Side-chain replacements in a minibinder for ribonuclease P protein component 1

The surface that this binder covered on ribonuclease P protein component 1 combined a β-strand, short helical stretches and a lysine-rich loop. It offered backbone groups for hydrogen bonding, with nonpolar side chains set among positive charges.

Target sequence: MITPQNVFRHEFIGLNVEVINSKHEKFIGIKGIIIDETRNTIRVDTGKNEKLIPKSDVVFLFTLPQGEKVSIDGKVITARPEDRIKKKFTKIR

Starting sequence of the 87-residue minibinder: HEPPGKERLRVVIPRPGGVMLTIFIDMELDENGEKKVVNIKYRVRRGSRVEEKLERLEYGLDEDIDLDELMDHAFSRAEELEREFLQ

Here is the predicted structure of the unmutated complex.
Amino acid sequence: MITPQNVFRHEFIGLNVEVINSKHEKFIGIKGIIIDETRNTIRVDTGKNEKLIPKSDVVFLFTLPQGEKVSIDGKVITARPEDRIKKKFTKIR
Amino acid sequence: HEPPGKERLRVVIPRPGGVMLTIFIDMELDENGEKKVVNIKYRVRRGSRVEEKLERLEYGLDEDIDLDELMDHAFSRAEELEREFLQ
């Protein structure tokens, strides 16, 4: 069961997601079900079409099956699930 | 109303009774560039009542940060704050 506690190490396929912020306005408001994930992208089925979203330029809002909401800056999740633990907190200015 | 930033994570957890838990996590280097610093802010809110705690964790530059342990720690601290808030 995905929870807010384990969301970082969980696969995202099947989750509801919305892009709530981006420097590229065309991504803001894209909402749907995640159907694929790569190192640098998430593919979202909006019900009308499929959108390919670069992770590093957006803030995602995940809605978990139990109703919890997790807002994650996409730069934090730019690796596949199995790699995320080792890379997430290595870059600081 | 914090602006988006690099390396920022926010977890927002609705709780029973109108309580909202939020955990913010940022990572940076210390002032001298000698350590990795994880800054954690814990917030519990119900209506206009807000309680926050800040925590700073330091790691060596070559030290791996175990995300599972970090998140387990952060959630445990958030639950402690919620319990105190509800007393």

Every complex described here was modelled, and every outcome was predicted from those models rather than measured. In each round, a variant of the current lead, the best design so far, was compared with that lead. All replacements were in the binder.

1. The replacement p.Val12Phe enlarged a side chain in the binder's first strand. No contacts could be assigned to Val12, because the starting design had no reliable placement on the target. The variant ranked far better and became the current lead. Phe12 made a backbone-to-backbone hydrogen bond with target Lys69 and lay against that residue. Its broad ring probably covered the lysine's hydrocarbon stem better than valine could, steadying the pairing of the two strands.

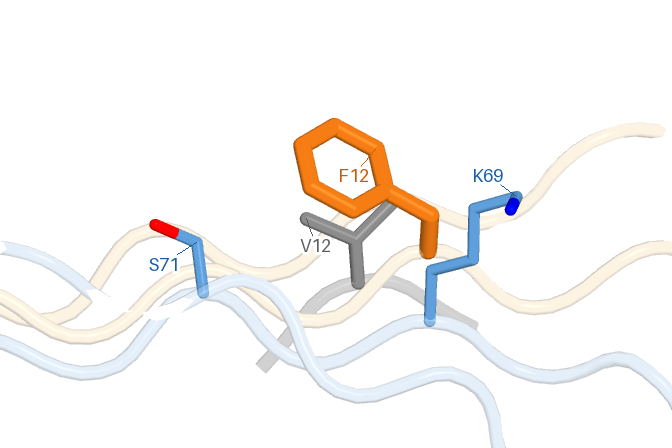
The site of p.Val12Phe, with the old side chain in gray, the new one in orange, and target Lys69 and Ser71 in blue. In every panel, a dashed line is a polar contact in that particular model; only those that persist from model to model count as bonds in the text.

2. In the binder's helix, p.Leu67Gln + p.Asp72Gln introduced two amides. Leu67 had rested against target Phe8 and Lys87 and shared a backbone hydrogen bond with Ile85, while Asp72 had only grazed target Gln5. This pair ranked far worse and was dropped. The binder could no longer be placed with confidence. A polar group in leucine's nonpolar seat was a plausible cause, although the two replacements were not separated.

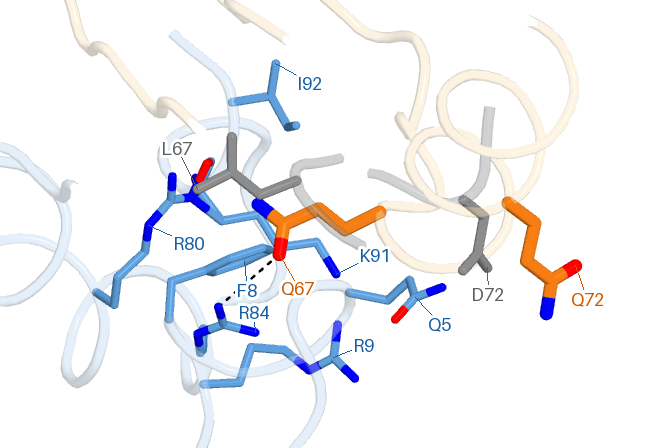
The sites of p.Leu67Gln + p.Asp72Gln, with target residues including Gln5, Phe8, Arg9 and Arg84.

3. With p.Glu28Gly, the second strand lost a side chain that had brushed target Phe89. The variant was predicted to bind worse, so the current lead stood. Gly28 had only faint contact with target Phe89 and Ile92. So small a change at the interface explained little, and glycine's flexibility may instead have weakened the strand.

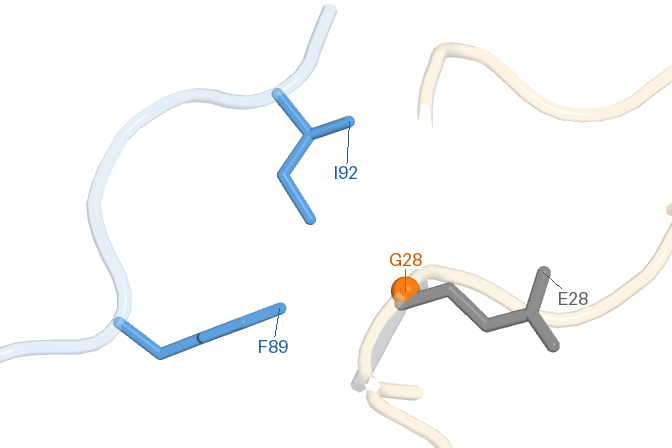
The replacement p.Glu28Gly beside target Phe89 and Ile92.

4. The pair p.Leu67Phe + p.Phe75Leu exchanged two helix residues. Leu67 had engaged target Phe8, Ile85 and Lys87, and Phe75 had leaned on target Gln5. The exchange ranked far worse. Leu75 still met Gln5, but Phe67 retained only Phe8. Binder Leu9 traded target Val76 for Val70, and binder Glu7 and Pro14 lost target Lys75 and Gly67, respectively. A rigid ring at position 67 may have fitted poorly, though Leu75 could have contributed.

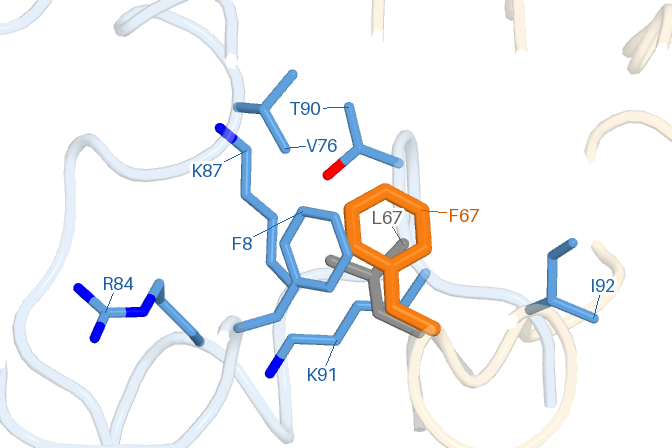
The replacement p.Leu67Phe among target residues including Phe8, Val76, Arg84 and Lys87.

5. Strand and helix changed together in p.Phe12Ile + p.Met71Leu. Phe12 had paired with target Lys69, and Met71 had lain against target Gln5 and Phe8. Predicted binding was far worse, and neither replacement was kept. No dependable arrangement of the complex emerged. Loss of the ring, loss of methionine's flexible reach, or both could have been responsible.

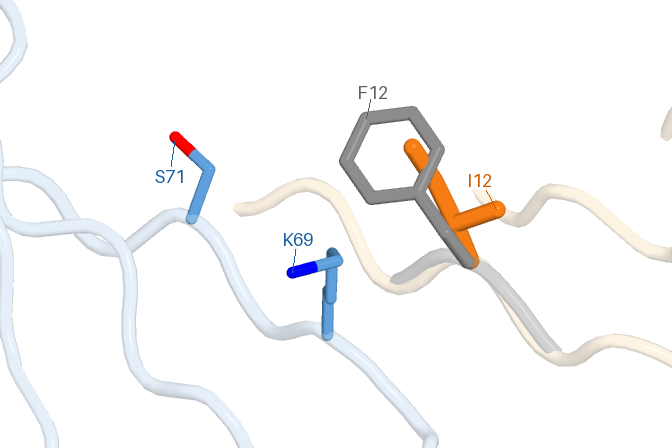
The replacement p.Phe12Ile near target Lys69 and Ser71, with the variant superimposed on the earlier design's pose.

6. Two charges were removed by p.Arg8Thr + p.Asp68Val. Arg8 had bonded backbone to backbone with target Asp73, while Asp68 had touched target Arg9 and Ile85, forming a salt bridge with the arginine. The ranking was essentially unchanged, and the current lead stayed. Thr8 preserved the backbone bond, and Val68 kept both neighbours without the bridge. Binder Met71 gained target Pro4 as binder Leu9 lost target Val76. Neither charge seemed essential, unless opposing effects had cancelled.

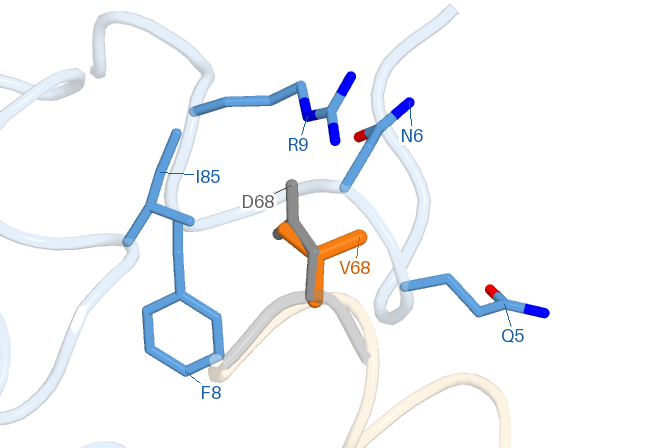
The replacement p.Asp68Val with target Gln5, Asn6, Phe8, Arg9 and Ile85.

7. The round with p.Lys36Glu + p.Leu67Tyr altered a third-strand lysine that had touched target Phe89, along with the leucine seated by target Phe8, Ile85 and Lys87. It ranked far worse than the current lead. The modelled placement was too uncertain to yield contacts. Tyrosine may have been too bulky for the leucine's site, but the charge reversal at position 36 could not be excluded as a cause.

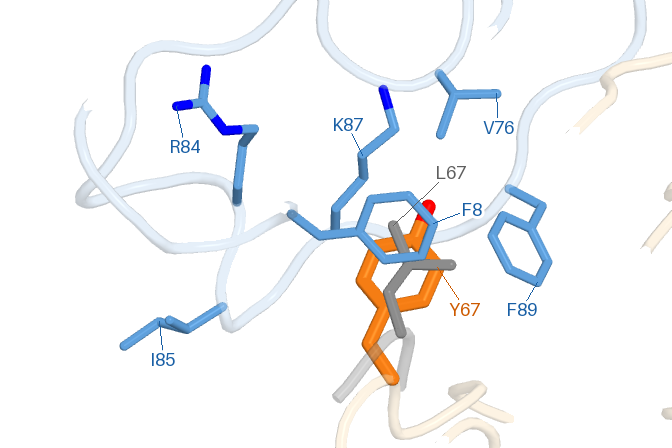
The replacement p.Leu67Tyr amid target residues including Phe8, Ile85, Lys87 and Phe89.

8. Both parts of p.Arg8Thr + p.Phe12Ile fell in the first strand, where Arg8 had paired with target Asp73 and Phe12 with target Lys69. The variant was predicted to bind far worse and was set aside. Ile12 kept the bond and the contact with Lys69, but Thr8 merely skimmed target Ser71, Ile72 and Asp73, without the backbone bond, and binder Leu9 lost target Val76. Since Thr8 had been tolerated in round 6, suspicion fell on isoleucine, which resembles the original valine, or on the combination.

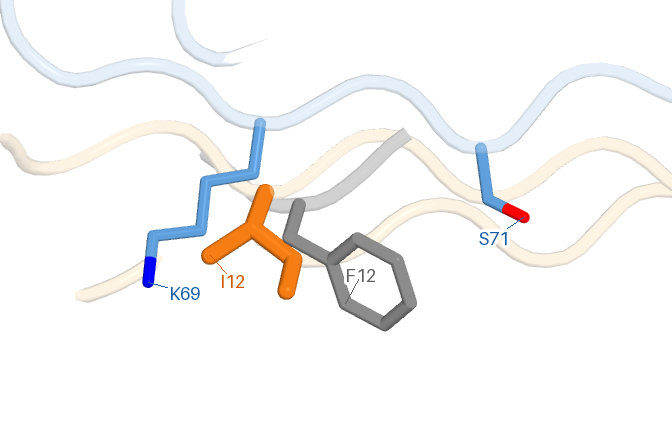
The replacement p.Phe12Ile alongside target Lys69 and Ser71.

9. The pair p.Glu28Pro + p.Ile65Tyr changed two neighbours of target Phe89. Glu28 had scarcely reached it, whereas Ile65, in a loop, had pressed against it and shared a backbone hydrogen bond with target Lys87. The design ranked worse and was not retained. Pro28 had no persistent contact, and Tyr65 kept Phe89 but lost the bond. The binder shifted, bringing its Tyr59 onto Phe89 and taking its Leu9 off target Val76. Proline may have distorted the strand, or tyrosine may have displaced the loop.

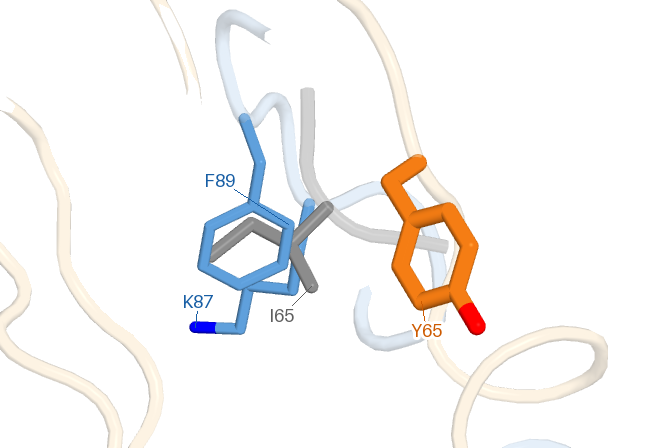
The replacement p.Ile65Tyr next to target Lys87 and Phe89.

10. The single replacement p.Glu7Pro removed a first-strand glutamate that had touched target Lys75, Val76 and Phe89 and formed a salt bridge with Lys87. It ranked far worse. Pro7 held only Val76, and the binder moved on the surface. Its Met27 switched from target Val76 to Ile92, its Lys36 left Phe89, and its Ile65 lost the backbone bond to Lys87. The acid had probably helped to anchor the target's basic loop, although proline's constrained backbone could also have mattered.

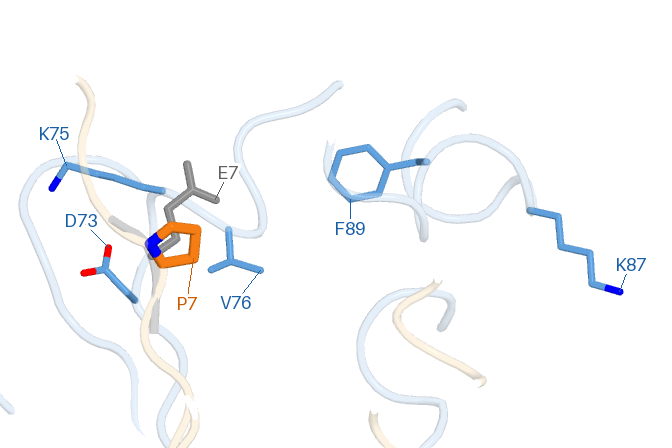
The replacement p.Glu7Pro with target Asp73, Lys75, Val76, Lys87 and Phe89.

11. In the second strand, p.Phe24Glu put a charge in place of a ring that had made no lasting contact with the target. The result ranked worse, and phenylalanine stayed. Glu24 likewise found no steady partner, while binder Leu9 lost target Val76. The effect was presumably indirect, perhaps through poorer support of the binder's own sheet.

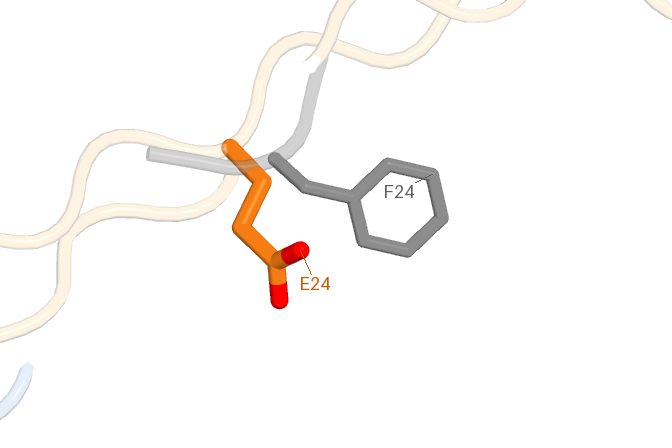
The site of p.Phe24Glu, with no target residue near enough to be drawn.

12. The replacement p.Leu9Ile moved a branch point in a first-strand side chain that had contacted target Phe8, Ile72 and Val76. Predicted to bind better, this variant became the current lead. Ile9 retained only Phe8, but neighbouring binder Arg8 gained a further hydrogen bond, involving backbone, with target Asp73. Because β-branched residues favor extended strands, improved strand geometry may have outweighed the lost nonpolar contacts.

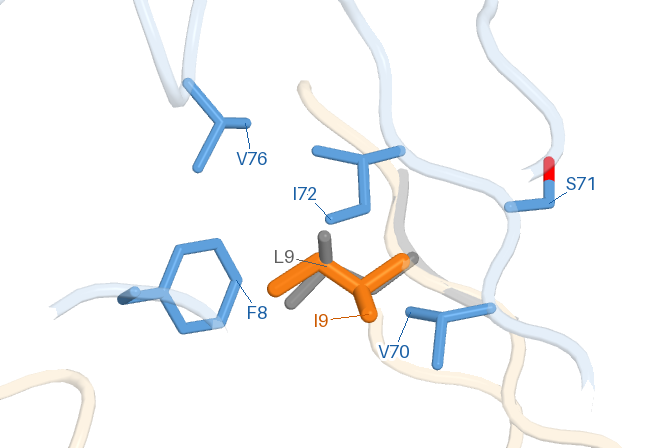
The replacement p.Leu9Ile among target Phe8, Val70, Ser71, Ile72 and Val76.

13. With p.Arg8Tyr, an aromatic residue replaced the arginine that was hydrogen-bonded to target Asp73. The variant ranked worse, leaving the current lead in place. Tyr8 lay against target Val59 and Asp73 and preserved the backbone pairing, but lacked the bond gained in round 12. The added surface contact apparently did not make up for that bond, or for the positive charge near the aspartate.

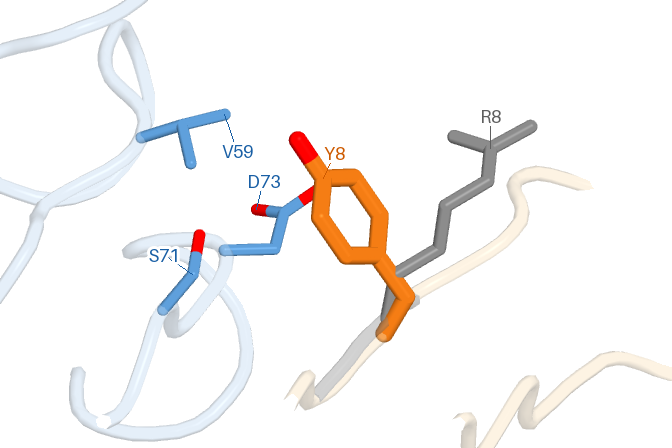
The replacement p.Arg8Tyr near target Val59, Ser71 and Asp73.

14. The replacement p.Met27Leu shortened a second-strand side chain that had spanned target Val76 and Phe89. Predicted binding stayed about level, and the change was not carried forward. Leu27 only brushed Phe89. Binder Glu7 gained contact with target Asp73, while binder Arg8 lost its additional bond there and binder Ile65 lost Phe89. These losses did not show in the ranking, which suggested some tolerance in this region.

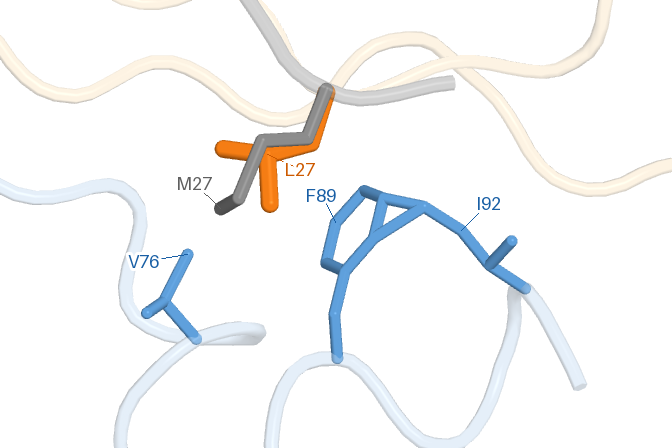
The replacement p.Met27Leu beside target Val76, Phe89 and Ile92.

15. The pair p.Glu28Phe + p.Phe75Met added a ring to the second strand and removed one from the helix. Glu28 had lightly touched target Phe89, and Phe75 had covered target Pro4 and Gln5. The variant ranked better and took over as the current lead. Both new residues reproduced the old contacts, and binder Ile13 gained target Glu68. Phenylalanine may have suited the strand, or flexible methionine may have let the helix settle, but neither could be credited alone.

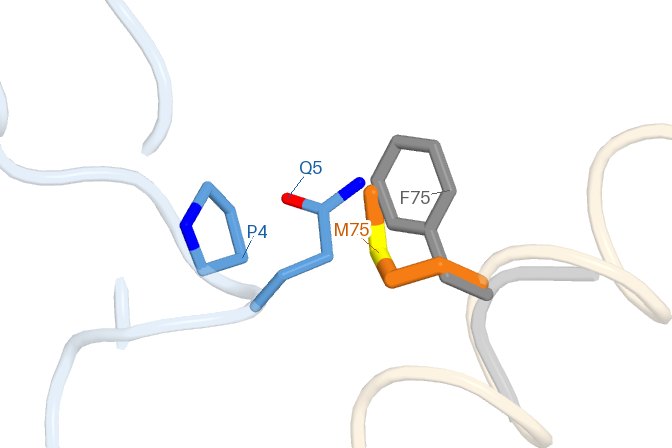
The replacement p.Phe75Met next to target Pro4 and Gln5.

16. In the helix, p.Leu67Val trimmed the leucine that had nestled against target Phe8, Ile85 and Lys87 and bonded to the Ile85 backbone. The design was predicted to bind far worse, so leucine remained. Val67 kept all those contacts, while binder Glu7 gained target Phe89 and binder Arg8 lost its additional bond to target Asp73. The contacts did not explain so large a drop. Valine probably filled the site less completely, and it is also less suited to helices.

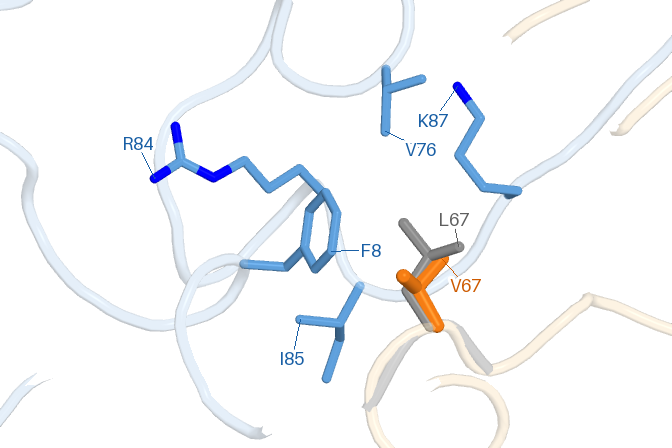
The replacement p.Leu67Val among target Phe8, Val76, Arg84, Ile85 and Lys87.

The best design overall came from round 15. It carried p.Leu9Ile + p.Val12Phe + p.Glu28Phe + p.Phe75Met, ranked far better than the start, and had a confidently predicted interface.

Final sequence: HEPPGKERIRVFIPRPGGVMLTIFIDMFLDENGEKKVVNIKYRVRRGSRVEEKLERLEYGLDEDIDLDELMDHAMSRAEELEREFLQ

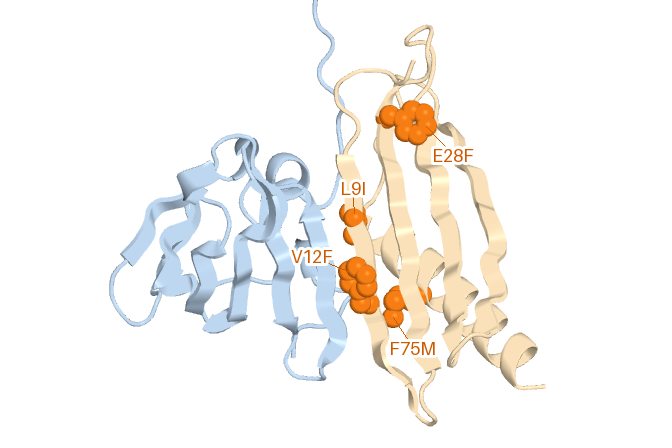
The whole final complex, with the target in pale blue, the binder in pale orange, and side chains that differ from the start as orange spheres.

The predictions favored a binder whose first strand paired with the target's, through backbone bonds from binder Arg8, Arg10 and Phe12 to target Asp73, Ser71 and Lys69. Along that binder strand, they preferred an aromatic ring at position 12, isoleucine over leucine at 9, arginine over tyrosine at 8, and a glutamate at 7 to meet target Lys87.

The other favored anchor was binder Leu67, which joined Ile9 and Met71 around target Phe8. Nearby, binder Ile65 bonded to the backbone of target Lys87, binder Met27, Leu29 and Lys36 contacted target Phe89, and binder Met75 covered target Pro4 and Gln5. Binder Asp66 and Asp68 formed salt bridges with target Lys86 and Arg9, although the latter bridge appeared dispensable.

The predictions argued against proline at binder position 7, glycine and possibly proline at 28, and an acid in place of Phe24, even though that residue lay outside the interface. Above all, they favored keeping leucine at 67: every variant with a polar, aromatic or smaller residue there ranked far worse, though only valine was tested alone.